Editing a minibinder against an RTX toxin-like protein

The target is a Ca2+-binding RTX toxin-like protein from Thermocatellispora tengchongensis.

Target sequence: MSRARHALTALVLSAAALTTATALAAPAYAVGGATVSVQSGIMIVQGTAESDTIEINPVSGGVSVSAPASQRVTPSTGCFTVTPSKVTCTGVSSIQVNLFGGDDNGNNNTSLPTIMAGSLGGDTLSGGDGRDDLRGGRGNDVLDGSGGIDVIDGGLDIDTCTGESEVNCER

Starting binder: QYSRDEIDERSEKIYARTQKRLEGEDAPNFAIGFAQYMMALILKDKKNAALALNKIKKYLTDEDLEFLEKVIKQLQ

Predicted starting complex, target first:
């Protein structure tokens, strides 16, 4: 009895290990992530159709773009991976962000001039200290220009805006 | 004429289904050019929208390319 139970345990572990390894390989292609690149000094961040959370921070020698650990950030030209959810880019003089659909959070903590579009969904956007152009799009958006001279367009539906030059804002 | 919401919604669908077809460096190259196209639309920059579209047209179906070209034409 003791040896038979041990042999069955070993077979189960072998089968479970093979099955687990195969199952873990499949989901990597189903998860989309934000893409980041630098073109002629412009950092371009392209979100997904799902809810994205993007933080943009100054770092030594460049700019970082990070998301929560449950999301991905994919680097391209001018950027390199720090973790699967964080990249660092060099040669950045301005920033352009399009978060697309979903209820997104975009937070720029740099002083670089930034254009940030939420597009579809209820978005929360913060431009940081530089000169920023924030556009909510469709959905109930929250737009905060923060410091600097900012241009803010809430877009359609009911938007809350804080900034110096605001249009299509209800609150 | 297309409303801003129609442009955004159809463009999001074009992006998602095109990205599903692409592998290797084609995926990030399309993402970069498509982001440049969409930003040029936001800035109402016909010239840069057309330049960006020309960079990515090889990744698009004829129907999707035709739509994105019509969007450029309606810019003021």
């Amino acid at each position: 009895m003791s040896r038979a139970r041990h042999a069955l345990t070993a077979l189960v572990l072998s089968a479970a290990a093979l099955t687990t390894a195969t199952a873990l390989a499949a989901p990597a292609y189903a998860v989309g992530g934000a893409t980041v690149s630098v073109q002629s000094g412009i950092m371009i961040v392209q979100g997904t159709a799902e809810s994205d959370t993007i933080e943009i921070n100054p770092v030594s020698g460049g700019v970082s773009v990070s998301a929560p650990a449950s999301q991905r950030v994919t680097p391209s030209t001018g950027c390199f991976t720090v973790t699967p959810s964080k990249v660092t880019c060099t040669g950045v003089s301005s920033i352009q962000v399009n978060l697309f659909g979903g209820d997104d959070n975009g937070n720029n903590n740099t002083s670089l001039p930034t254009i940030m579009a939420g597009s579809l969904g209820g978005d929360t956007l913060s431009g940081g200290d530089g000169r920023d152009d924030l556009r909510g799009g469709r959905g109930n958006d929250v737009l905060d220009g923060s410091g600097g001279i900012d241009v803010i367009d809430g877009g359609l539906d009911i938007d809350t805006c804080t900034g110096e030059s605001e249009v299509n804002c209800e609150r | 004429q297309y409303s801003r919401d129609e442009i955004d919604e159809r463009s999001e669908k074009i992006y998602a289904r095109t990205q599903k077809r692409l592998e290797g460096e084609d995926a990030p190259n399309f993402a970069i050019g498509f982001a440049q196209y969409m930003m040029a639309l936001i800035l109402k920059d016909k010239k840069n929208a057309a330049l960006a579209l020309n960079k990515i047209k090889k990744y698009l179906t004829d129907e999707d390319l035709e739509f994105l070209e019509k969007v450029i034409k309606q810019l003021q």

All structures and binding effects here are predictions, not measurements, and could be mistaken.

What happens when the binder's Glu12 changes to Thr? Computed binding goes down. In the starting design, this first-helix glutamate rests against the target's Ala49 and hydrogen bonds to the backbone of Gly101. Threonine may be too short to keep that bond, though the variant has no reliable pose to check.

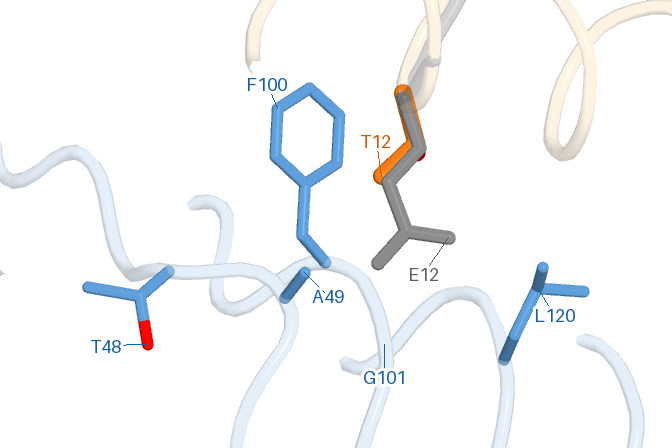
Glu12 to Thr, overlaid on the earlier pose near target Ala49 and Gly101, with the old side chain gray, the new one orange and target residues blue. Dashes in these pictures mark polar contacts in a single prediction; a bond that most other predictions lack is treated as absent in the text.

How do Glu9 to Gln, Phe34 to Tyr and Gln36 to Lys fare together? They are predicted to diminish binding. Glu9 only grazes the target's Leu120, while on the second helix Phe34 meets target Phe100 and Gln36 meets target Ile44. A charge beside that isoleucine could be unwelcome, but the variant's placement is uncertain and the edits cannot be separated.

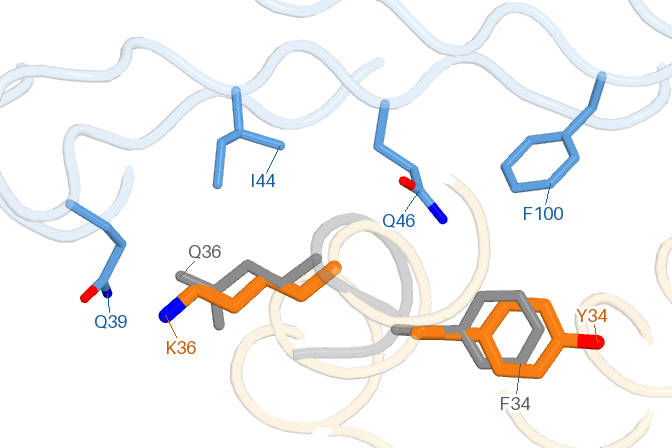
Gln36 to Lys and Phe34 to Tyr, with target Gln39, Ile44, Gln46 and Phe100.

What about Glu9 to Gln with Glu12 to Lys and Ala35 to Glu? The modelled interface deteriorates, leaving no dependable pose. Lysine reverses the charge of the residue bonded to target Gly101, and glutamate adds bulk and charge where little Ala35 sits against target Gln46. Either might contribute.

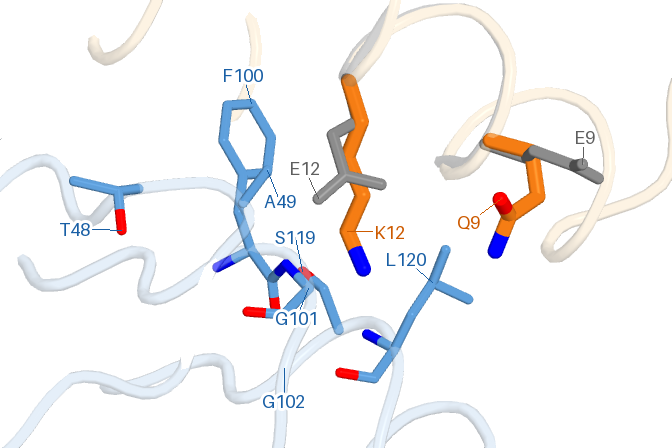
Glu12 to Lys and Glu9 to Gln, overlaid on the earlier pose near target Ala49, Gly101 and Leu120.

Does Tyr15 to Phe make a difference? It is predicted to boost binding greatly, and the variant becomes the best design so far. Both rings, on the first helix, lie against the target's Gln46 and Phe100, but the binder's Met39 now also reaches target Val97 and Asn98. Shedding the hydroxyl may spare a polar group from burial and let the binder settle closer.

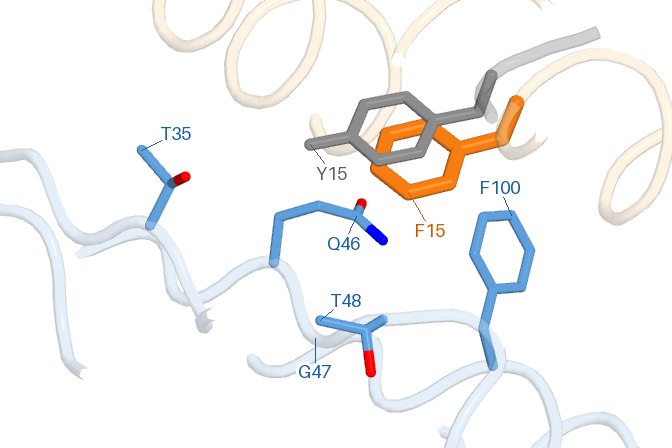
Tyr15 to Phe, with target Gln46, Thr48 and Phe100.

With Phe15 in place, what do Glu9 to Gln, Pro28 to Val and Met38 to Tyr do? Computed binding goes up, and all three are carried forward. Gln9 settles against the target's Leu120, and Val28 against its Thr35, residues their predecessors only brushed. On the second helix, Tyr38 keeps methionine's contact with target Phe100, adds Asn98 and hydrogen bonds to Ser119. A ring tipped with a hydroxyl plausibly suits this partly polar patch, though the credit belongs to the set.

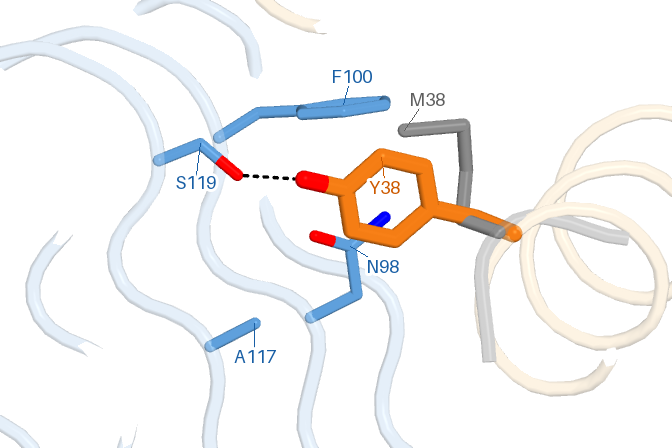
Met38 to Tyr, with target Asn98, Phe100, Ala117 and Ser119.

How does the binder respond to Arg4 to Lys, Phe15 to Ile and Phe34 to Leu? The combination is predicted to be strongly deleterious. In the best design so far, Arg4 forms a salt bridge with target Asp153, and both phenylalanines touch target Phe100. Lysine keeps the charge, so losing the rings is a tempting explanation, but no trustworthy pose emerges to support it.

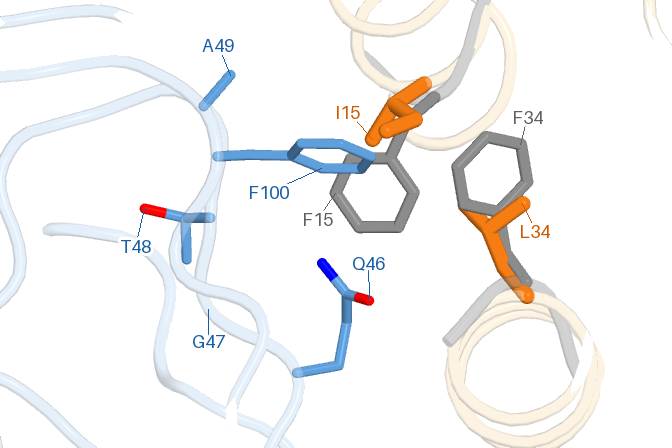
Phe15 to Ile and Phe34 to Leu, overlaid on the earlier pose near target Gln46, Thr48 and Phe100.

What is the effect of Ala31 to Ile? The modelled interface deteriorates. Both side chains touch the target's Thr35 and Gln46 from the second helix, but contacts shift elsewhere. Among the losses are Arg4's salt bridge to target Asp153 and Met39's contact with target Val97, while the gains include a backbone hydrogen bond between Ile42 and target Arg135. The extra bulk seems to nudge the whole binder.

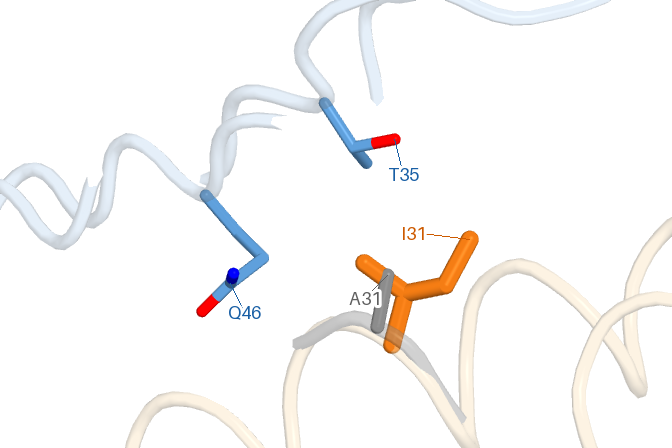
Ala31 to Ile, with target Thr35 and Gln46.

And Phe34 to Ile? Computed binding falls sharply, and the binder can no longer be placed with confidence. Isoleucine is hydrophobic too, but it is branched near the backbone and lacks a flat face. That suggests the contact with the target's Phe100 depends on an aromatic shape.

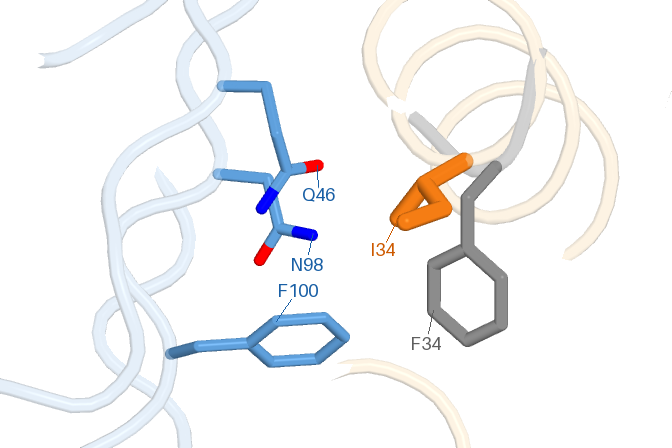
Phe34 to Ile, overlaid on the earlier pose near target Gln46, Asn98 and Phe100.

What comes of Asp5 to Trp, Glu12 to Met and Ile32 to Phe? They are predicted to diminish binding severely, with no convincing pose. Tryptophan cannot replace Asp5's salt bridge to target Arg138, and methionine removes the charge beside target Phe100, Gly101 and Leu120. Ile32 nestles among the target's Thr35, Val36, Ser37, Gln39 and Ile44, where a ring might not fit. The cost could come from any of them.

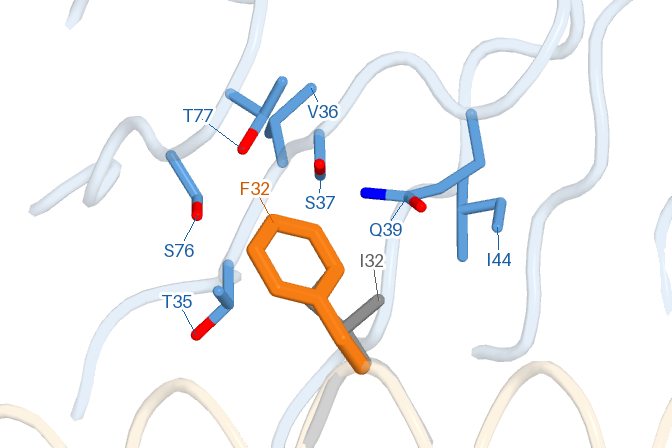
Ile32 to Phe, overlaid on the earlier pose near target Thr35, Val36, Ser37, Gln39 and Ile44.

Where do Gln9 to Glu, Glu12 to Lys and Tyr38 to Leu lead? The modelled interface deteriorates badly, and the docking becomes uncertain. The edits restore a charge beside the target's Leu120, put a long positive side chain by its Gly101 and remove the hydroxyl that bonds to its Ser119. Their separate effects are unknown.

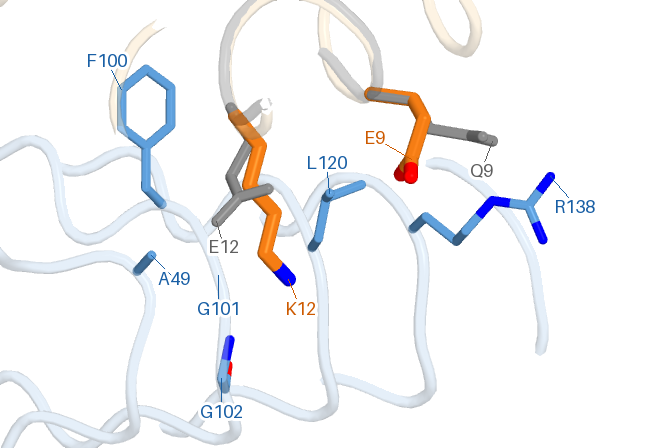
Glu12 to Lys and Gln9 to Glu, overlaid on the earlier pose near target Phe100, Gly101 and Leu120.

What does Ala31 to Gln do? It is predicted to be highly deleterious. Glutamine could in principle hydrogen bond with the target's Thr35 or Gln46, but no reliable pose shows that. Alanine already touches both, so there is probably little room for a longer side chain.

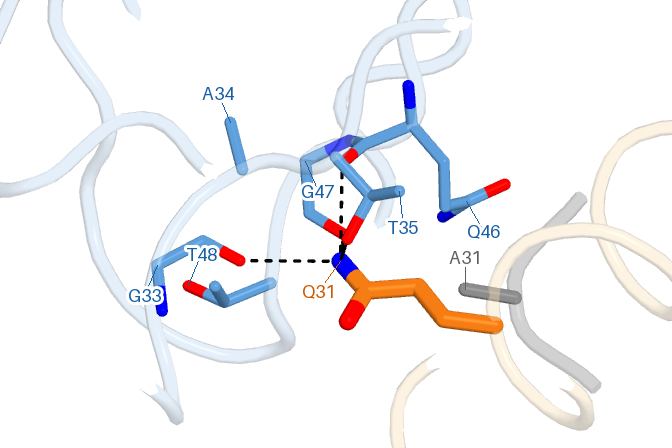
Ala31 to Gln, with target Thr35, Gln46 and Gly47.

How about Ala31 to Phe? Computed binding drops steeply, again without a credible pose. Branched, polar and aromatic replacements all trail alanine, which points to size as the limit against the target's Thr35 and Gln46.

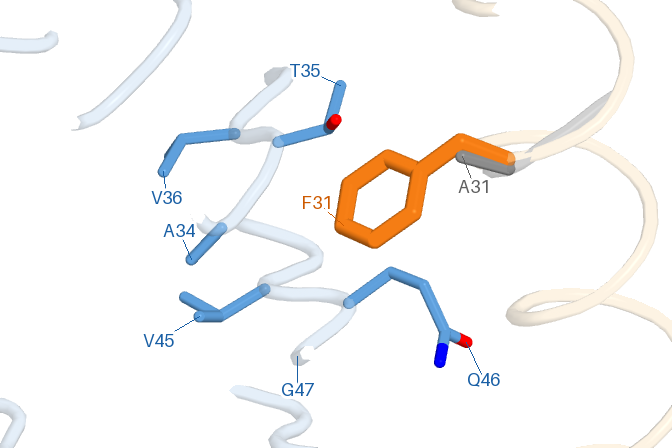
Ala31 to Phe, overlaid on the earlier pose near target Thr35, Val45 and Gln46.

What does Phe34 to Tyr do alone? It is predicted to be neutral, so Phe34 stays. Tyrosine keeps the contact with the target's Phe100, and its hydroxyl finds no new partner. Set beside the isoleucine result, this suggests that the ring is what counts.

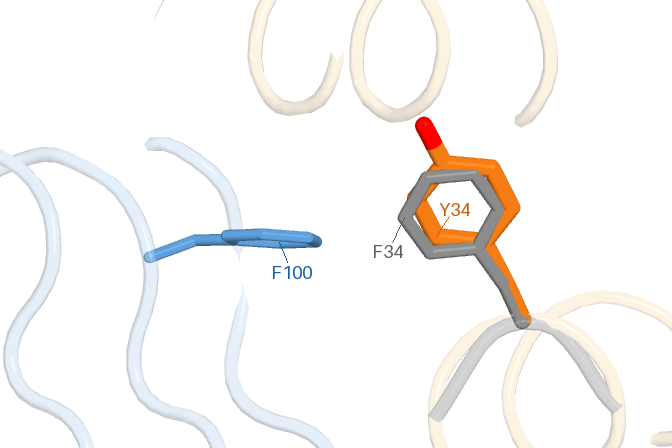
Phe34 to Tyr, with target Phe100.

How does Phe15 to Gln turn out? It is predicted to diminish binding. Glutamine still touches the target's Phe100 but loses Gln46 and Thr48, and a new contact between Asp8 and target Leu120 does not compensate. With tyrosine also behind phenylalanine, this spot appears to prefer a broad, wholly nonpolar side chain.

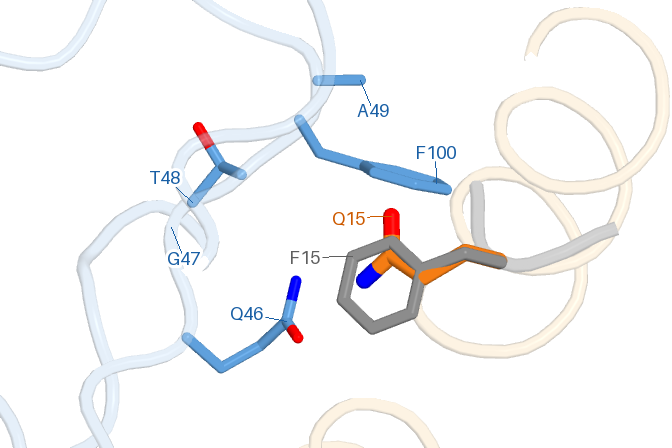
Phe15 to Gln, with target Gln46, Thr48 and Phe100.

What does Glu12 to Thr do in the best design so far? This time it is predicted to be beneficial, and it is kept. Threonine retains the target's Phe100 and Leu120 and trades Gly101 for Ala49. Glu12 in this background no longer makes its original hydrogen bond to Gly101, so there may be less to lose, and a compact, uncharged residue may suit these nonpolar neighbors. An edit's value can depend on the rest of the binder.

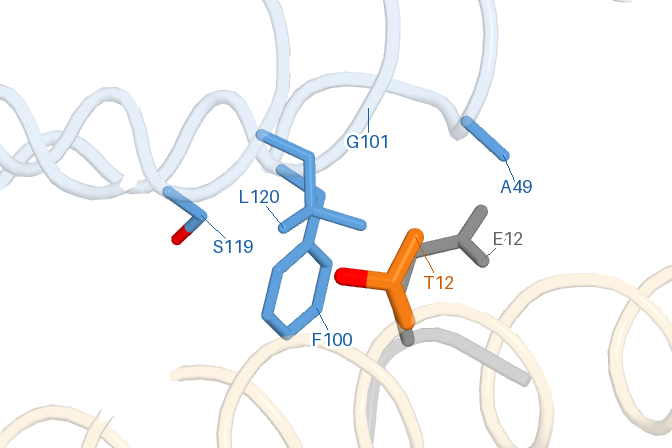
Glu12 to Thr, with target Ala49, Phe100, Gly101 and Leu120.

What follows from Asp5 to Asn, Ile32 to Thr and Tyr38 to Met? Computed binding goes down a long way, and no firm pose remains. The edits remove the charge paired with target Arg138, shrink the nonpolar surface against target Ile44 and give up the hydrogen bond to target Ser119. Each could matter, but none is isolated.

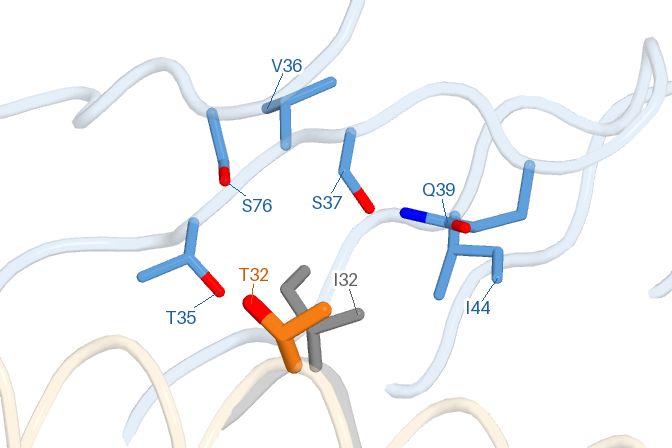
Ile32 to Thr, with target Thr35, Val36, Ser37 and Ile44.

The best design overall carries Glu9 to Gln, Glu12 to Thr, Tyr15 to Phe, Pro28 to Val and Met38 to Tyr. Its interface is confidently modelled, and it is predicted to bind far better than the starting design.

Final binder: QYSRDEIDQRSTKIFARTQKRLEGEDAVNFAIGFAQYYMALILKDKKNAALALNKIKKYLTDEDLEFLEKVIKQLQ

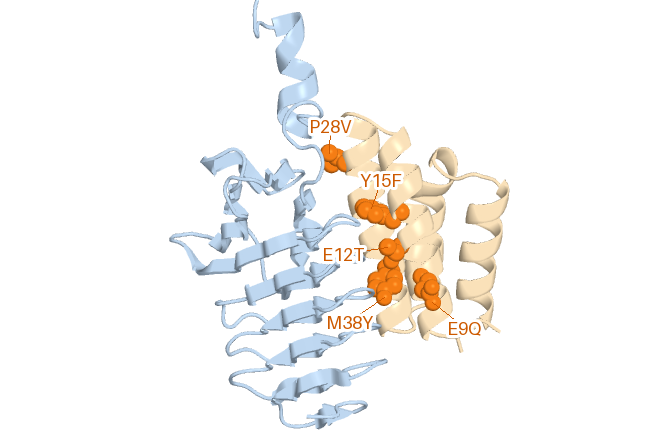
The final complex, with the target pale blue, the binder pale orange and side chains that differ from the start as orange spheres.

The predictions favor a binder that surrounds the target's Phe100, with phenylalanine at binder position 15, phenylalanine or tyrosine at 34 and, once the other kept edits are present, threonine at 12. They also favor a small alanine at 31, against target Thr35 and Gln46.

Support is less direct for the binder's Gln9, Val28 and Tyr38, which arrive together. The favored model also lays binder Ile32, Met39 and Leu43 across the target's strands, and pairs binder Arg4 and Asp5 with target Asp153 and Arg138, though none of these is tested alone. The predictions argue against bulk at 31, polar groups at 15 and losing the ring at 34.